User: The target is Protein STABILIZED1 from Lamiales: MLGQLEERLGNLEQAKEAYESGLKHCPNCIPLWLSLAQLEEKVSGLSKARAVLTMARKKNPQNPELWLAAVRAESRHGYKKEADILMAKALQECPTSGILWAASIEMVPRPQQKTKSRDAYKRCGDDPQVLAAVGKIFWHDRKVDKARSWFNRAVTLAPDIGDFWALYYNLNSNTALRIPRRMY
The starting minibinder is: SSAAERFAEYRRLKRRLGMLEYLYRYYRGQLARARRSGDEEYAANVEETMRIARQKIAETRAEIRALQ

Predicted structure:
């Protein structure tokens, strides 16, 4: 995408103009909204990113990626109350979204995470993001083999997703699983 | 699709199949460990993962045949 190329070359103003031009022609293009919000957060700060993400959700109110981006922007800047409020609204708008439920598990205090994960699994089923979040809970409880079984299911359901493999390896410092190098 | 695109897809599917077959062998050992632990939820999760892996292996083999 032209905007991402301009960012790599350090032409930030040109990247912004390319994203905004693309959104005039395609206001339902989620990657463009996310790229613009990320650029505005980097260059102009949270207030501009909020404005972008608010407009994006106005144009695409049932897209869970835009809700998650808004929640994470607040969290990155230390606004936990605002992030919690946004997540609650996001789950009302997208009640079966695996990416939102997985993120919501990580946002609650640890004593509440098991209960939240059961709610997420009930709503989403075998969503790989939720499965990975469940695995992390067992990892924190030092139930390594059980945690690994949940990560294994996530990887098996989405074997082409490198982020799950990276997470699996990072959580298994001495793994017995031998994975061909090309999978990285 | 171009011949280059078909070759790239074939290589991707072969890599995916290799990963799944490797994981399936690992899961057989994990199931034995899970059964020895006495944790029925753990064993059930491994069994379901093996079922999913078999399904994905079969699907991936069919996709590879469709490219040939």
């Amino acid at each position: 995408m032209l905007g991402q190329l301009e960012e790599r070359l350090g032409n930030l103003e040109q990247a912004k103009e390319a994203y905004e031009s693309g959104l005039k022609h395609c206001p339902n293009c989620i990657p463009l909204w996310l790229s613009l919000a990320q650029l505005e957060e980097k260059v102009s700060g949270l207030s501009k990113a909020r404005a972008v993400l608010t407009m994006a959700r106005k144009k695409n109110p049932q897209n869970p990626e835009l809700w998650l981006a808004a929640v994470r922007a607040e969290s990155r800047h230390g606004y936990k109350k605002e992030a919690d409020i946004l997540m609650a609204k996001a789950l009302q708008e997208c009640p079966t979204s695996g990416i939102l439920w997985a993120a919501s598990i990580e946002m609650v205090p640890r004593p509440q995470q098991k209960t939240k994960s059961r709610d997420a699994y009930k709503r989403c089923g075998d969503d790989p993001q939720v499965l990975a979040a469940v695995g992390k809970i067992f990892w924190h409880d030092r139930k390594v083999d059980k945690a690994r079984s949940w990560f294994n299911r996530a990887v098996t359901l989405a074997p082409d997703i490198g982020d799950f493999w990276a997470l699996y390896y990072n959580l298994n410092s001495n793994t017995a699983l031998r994975i061909p190098r090309r999978m990285y | 699709s171009s011949a280059a695109e078909r070759f790239a897809e074939y290589r991707r599917l072969k890599r995916r199949l290799g990963m799944l077959e490797y994981l399936y062998r690992y899961y057989r050992g994990q199931l034995a460990r899970a059964r020895r632990s006495g944790d029925e939820e753990y064993a059930a999760n491994v069994e379901e993962t093996m079922r999913i892996a078999r399904q994905k292996i079969a699907e991936t083999r069919a996709e590879i045949r469709a490219l040939q």
Where do they meet?

Reply: Both binder helices lie against a mostly helical target surface. Helix 1 reaches the target's loop residues P159 and D160 and nearby W165, while helix 2 runs along target K146, S149, N152, R153, T156 and L157. However plausible, the structures and binding effects described here are computed rather than measured.

User: Taking the start as the incumbent, what does K56->S do? This helix 2 lysine rests against target L157.

Reply: The mutant ranks far worse, and no reliable bound structure emerges. Serine is probably too short to replace the nonpolar stem that lysine lays against the leucine.

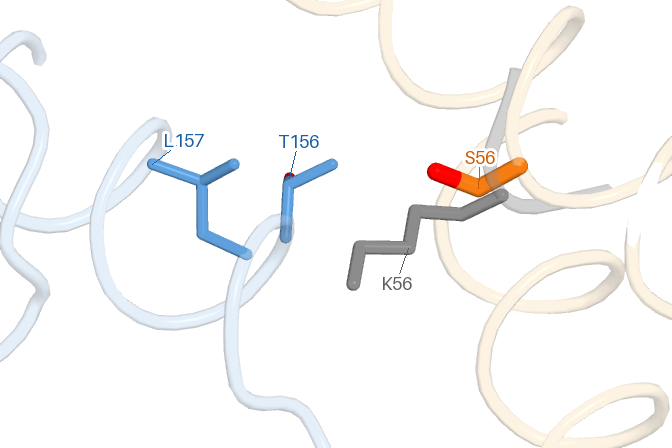
Binder K56->S, with the old side chain in gray, the new one in orange, and target T156 and L157 in blue. The close-ups each come from a single predicted structure, whose polar contacts are dashed; the text goes by what most predictions agree on, which may be fewer bonds.

User: On helix 1, binder Y22 leans on target L177. What about Y22->K?

Reply: The ranking hardly moves, and the incumbent stays. The lysine finds no lasting partner, which suggests that the tyrosine's contact contributes little in this design.

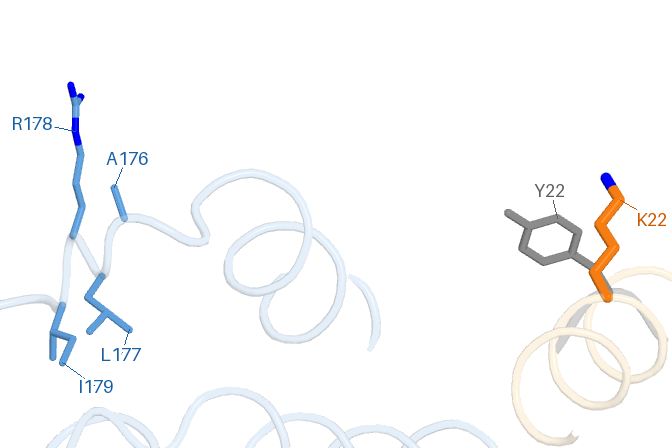
Binder Y22->K near target L177, R178 and I179.

User: And M19->R? This helix 1 methionine sits against target P159, W165 and M183.

Reply: It is predicted to improve binding, and the mutant becomes the incumbent. Arginine still lies against target W165 and M183, and adds hydrogen bonds to the backbone of P159 and M183. Its stem likely stands in for methionine while its tip reaches backbone oxygens. Elsewhere, binder R16 gains a salt bridge to target D160, and binder D39 loses one to target K146.

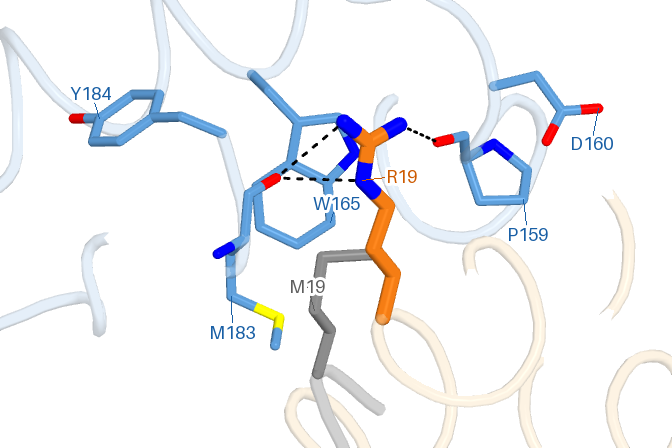
Binder M19->R among target P159, D160, W165 and M183.

User: Suppose helix 2 takes Y42->Q, I52->S and K56->M together. Y42 grazes target S149 and N152, I52 covers target R153, T156 and L157, and K56 meets target T156 and L157.

Reply: This ranks far worse, with no dependable placement on the target. Shrinking the isoleucine may remove important nonpolar packing, but the mutations' effects cannot be separated.

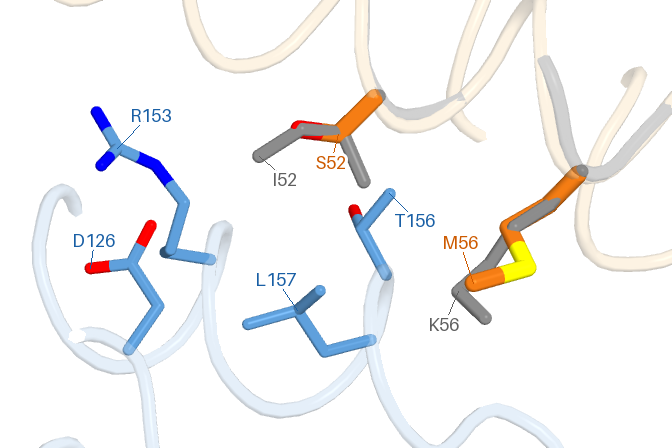
Binder K56->M and I52->S laid onto the earlier design's pose, beside target R153, T156 and L157.

User: What about R19->K, Y22->F and Y26->E on helix 1? R19 bonds to the target backbone at P159 and M183. Y22 bonds to it at R178 and touches target I179, P180 and M183, while Y26 rests on target L177.

Reply: Predicted binding is about unchanged, so none is kept. Binder K19 retains target W165 and the bond to P159 but loses M183. Binder F22 settles against target Y168, which binder E26 only brushes. Gains and losses may be cancelling.

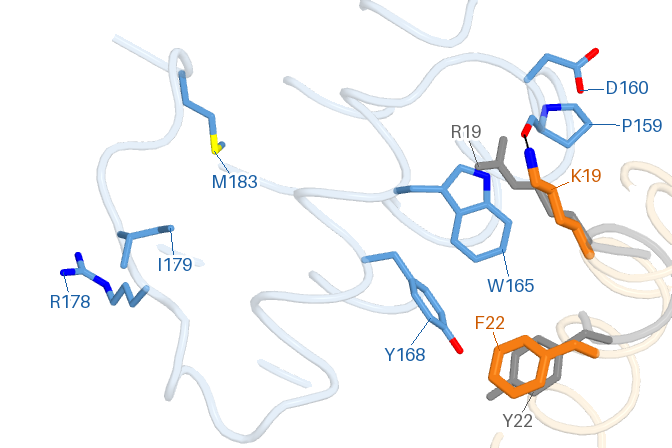
Binder R19->K and Y22->F with target P159, W165, Y168 and M183.

User: How do L23->M, N45->L and I52->L fare together? L23, on helix 1, nestles among target V155, W165 and Y168. On helix 2, N45 skims target S149 and R153, and I52 covers target R153, T156 and L157.

Reply: They are predicted to impair binding severely, and the bound arrangement becomes uncertain. The mutations at binder 23 and 52 stay hydrophobic, so shape may matter there, though losing the polar group at 45 could also be responsible.

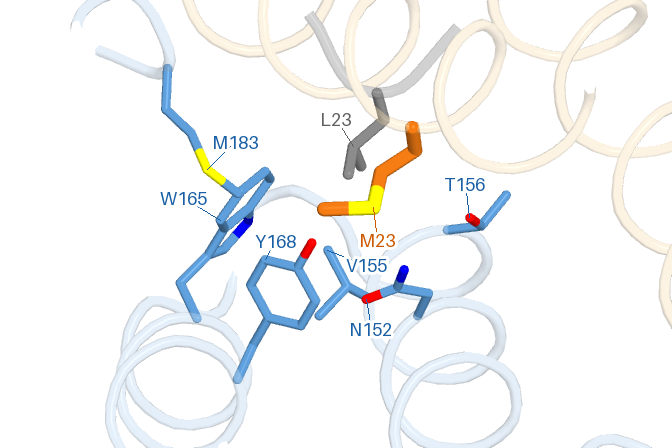
Binder L23->M among target V155, W165 and Y168.

User: What does Y22->F do alone? The tyrosine bonds to the backbone of target R178 and lies along I179, P180 and M183.

Reply: This mutant ranks better and takes over as incumbent, carrying R19 and F22. The hydrogen bond goes, but the ring keeps its other partners and adds target W165. Without the hydroxyl, it probably sits more comfortably in this nonpolar patch.

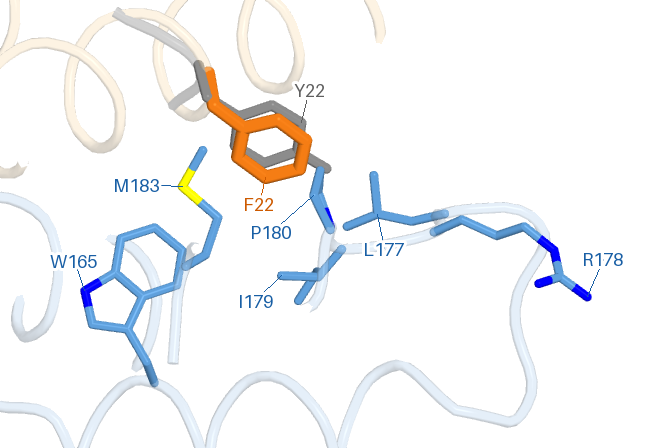
Binder Y22->F beside target W165, I179, P180 and M183.

User: And I52->E, where the isoleucine lies across target R153, T156 and L157?

Reply: The mutant ranks far worse and yields no trustworthy complex. Although glutamate could in principle pair with target R153, this spot seems to need a nonpolar side chain, and burying a charge is costly.

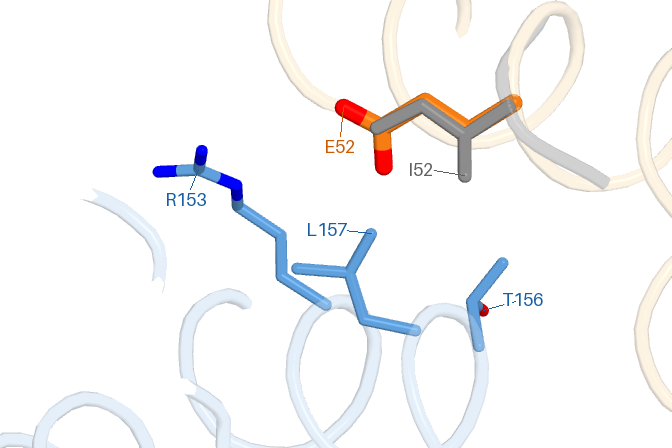
Binder I52->E facing target R153, T156 and L157.

User: Consider R16->H, L23->P and T49->I. On helix 1, R16 touches target P159, and L23 meets target V155, W165 and Y168. On helix 2, T49 contacts target N152 and T156 and hydrogen-bonds to R153.

Reply: Predicted binding is badly impaired, leaving the new contacts unknown. Proline may disrupt helix 1, and isoleucine lacks threonine's hydroxyl, but no single mutation can be blamed.

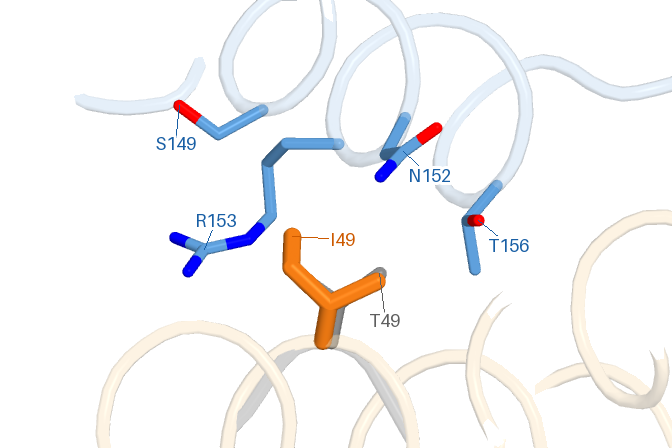
Binder T49->I laid onto the earlier design's pose, near target N152, R153 and T156.

User: Binder Y26 now hydrogen-bonds to target R148 and rests on L177. What happens with Y26->E by itself?

Reply: It ranks worse, so the incumbent stands. Glutamate makes only glancing contact with target Y168 and L177, and forms no salt bridge with R148. Binder F22 also loses target W165, and binder T49 its bond to target R153. These losses may outweigh the polar contacts gained by binder Q30 and D39.

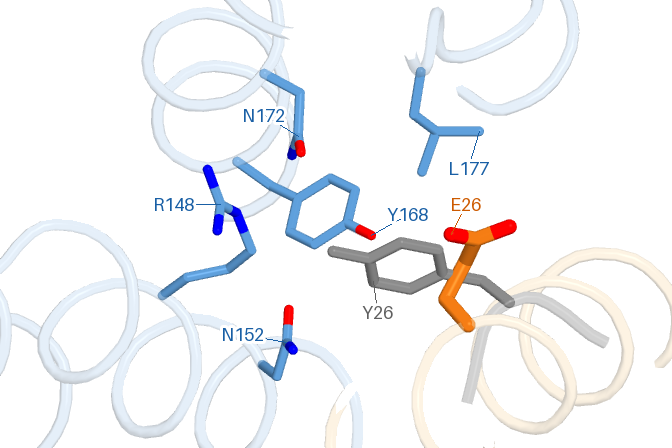
Binder Y26->E near target R148, Y168 and L177.

User: What about N45->M, E48->W and K56->I along helix 2? N45 lightly touches target S149 and R153, E48 leans on target R153, and K56 on target T156 and L157.

Reply: Together they rank far worse, and the binder cannot be placed with confidence. Making this face more hydrophobic does not help here. Added bulk around target R153 or loss of the lysine could explain it.

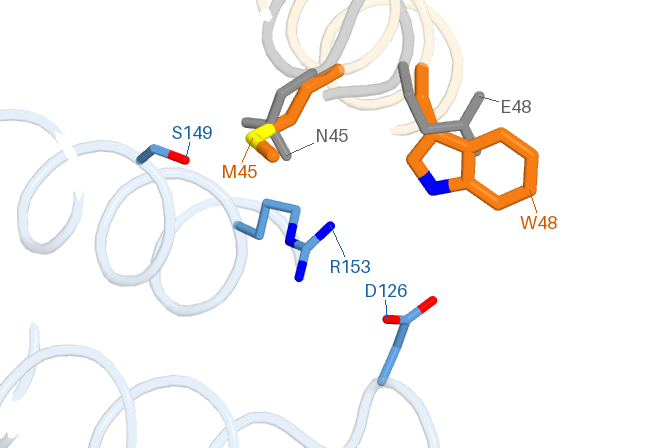
Binder N45->M and E48->W with target D126, S149 and R153.

User: And K56->D, reversing the charge of the residue that lies on target T156 and L157?

Reply: That is predicted to impair binding greatly, with no credible bound structure. Aspartate, like serine, is short, so both single mutants point to a need for lysine's reach, and perhaps its positive charge.

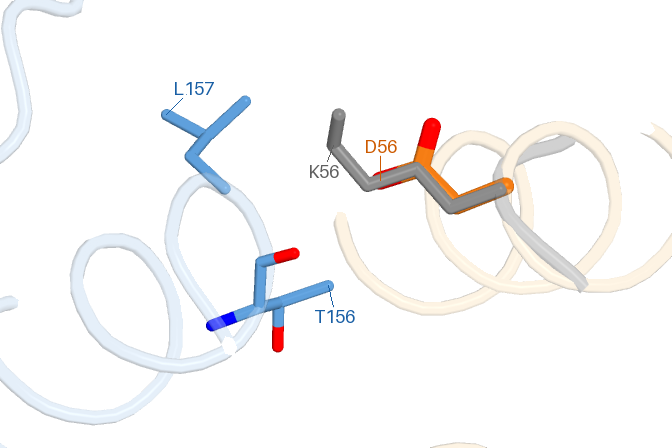
Binder K56->D laid onto the earlier design's pose, beside target T156 and L157.

User: How about R19->I? The arginine lies on target W165 and M183 and bonds to the backbone of P159 and M183.

Reply: This one ranks far worse. Isoleucine keeps only target W165, and its side chain cannot form hydrogen bonds. Binder F22 also slips off target W165, and binder L23 off target V155, suggesting that arginine helps seat this whole stretch of helix.

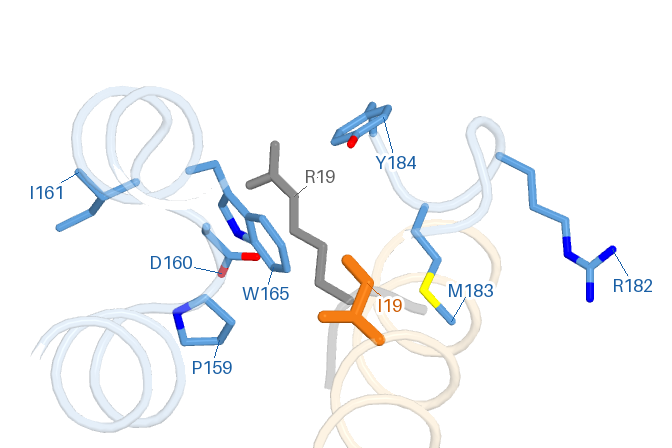
Binder R19->I among target P159, W165 and M183.

User: What if helix 1 takes R12->Q, R16->K and R19->Y? R12 forms a salt bridge with target D160, R16 touches target P159, and R19 engages target P159, W165 and M183.

Reply: The combination ranks far worse, without a dependable view of the interface. Giving up both the salt bridge and arginine's backbone bonds is a plausible cause, though their shares are unknown.

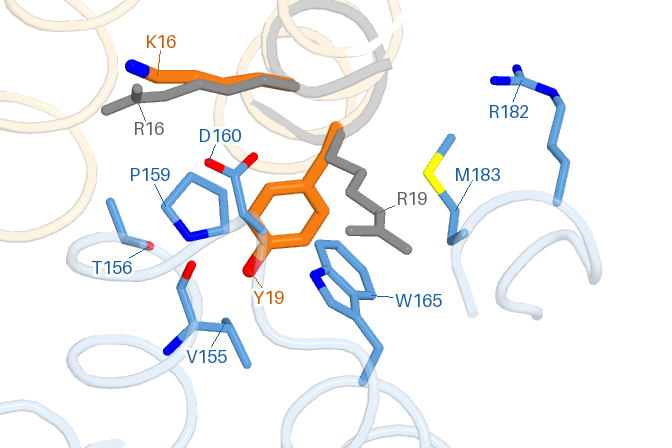
Binder R19->Y and R16->K laid onto the earlier design's pose, near target P159, D160 and W165.

User: What do Y26->E, D39->N and N45->D do together? Y26 bonds to target R148 and touches L177. D39, in the binder's loop, has no stable partner, and N45 just reaches target S149 and R153.

Reply: They are predicted to improve binding, and all three enter the incumbent. Hydrogen bonds link binder E26 to target Y168, binder N39 to target D145, and binder D45 to target S149. Binder Q30 gains target R148 and N152, and binder E41 pairs with target K146, although some packing on target P180 and L157 is lost.

Removing a negative charge near target D145 may help this polar network form. Since Y26->E alone ranks worse, the gain appears to depend on one or both of its companions.

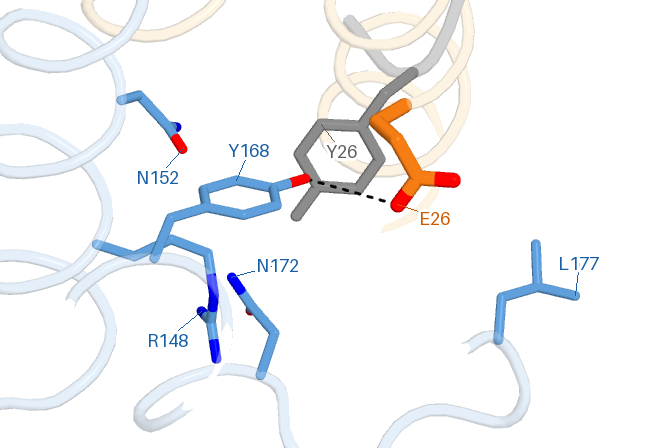
Binder Y26->E with target R148, N152, Y168 and L177.

User: Binder Y42 now rests against target D145. What does Y42->F do?

Reply: It ranks about level with the incumbent and is not kept. The ring touches target D145, R148 and S149, while binder E26 loses its bond to target Y168. The hydroxyl at binder 42 seems dispensable.

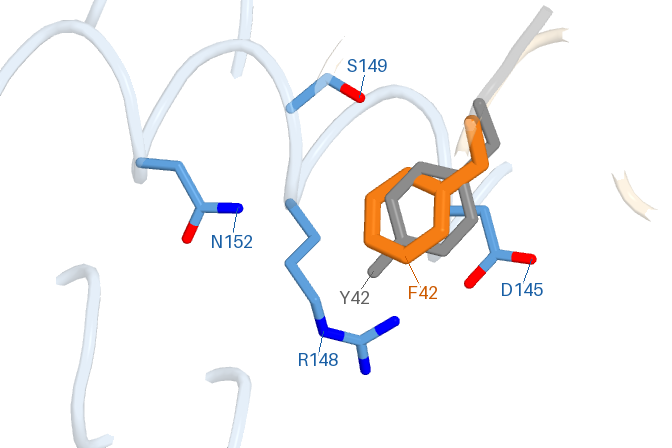
Binder Y42->F beside target D145, R148 and S149.

User: Which design is best overall?

Reply: The incumbent carrying M19->R, Y22->F, Y26->E, D39->N and N45->D. It ranks far better than the start, and its interface is predicted with confidence.

Its sequence is: SSAAERFAEYRRLKRRLGRLEFLYREYRGQLARARRSGNEEYAADVEETMRIARQKIAETRAEIRALQ

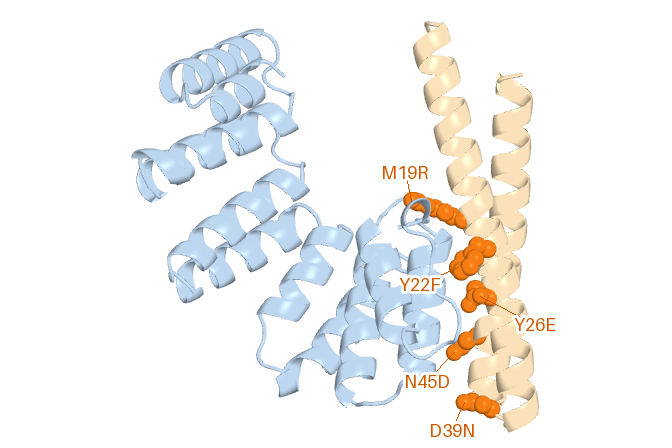
The whole final complex, with the target in pale blue, the binder in pale orange, and side chains that differ from the start as orange spheres.

User: What does this target want from a binder?

Reply: On helix 1, the predictions favor arginine at 19, which combines packing on target W165 with a bond to the backbone of P159. They also favor phenylalanine at 22, which joins binder L23 around target W165. Binder R12 and R16 pair with target D160, though neither they nor L23 are mutated alone.

On helix 2, they favor nonpolar I52 and long, positively charged K56 over the target patch formed by R153, T156 and L157. Toward the binder's loop they prefer a polar set, with E26, N39 and D45 together bonding to target Y168, D145 and S149. Binder position 42 accepts either tyrosine or phenylalanine.

The predictions argue against short side chains at binder 56, a negative charge at 52, isoleucine at 19, and glutamate at 26 on its own. Proline within helix 1 and bulky hydrophobic residues at 45 and 48 also look unfavorable, but that evidence comes only from combined mutations.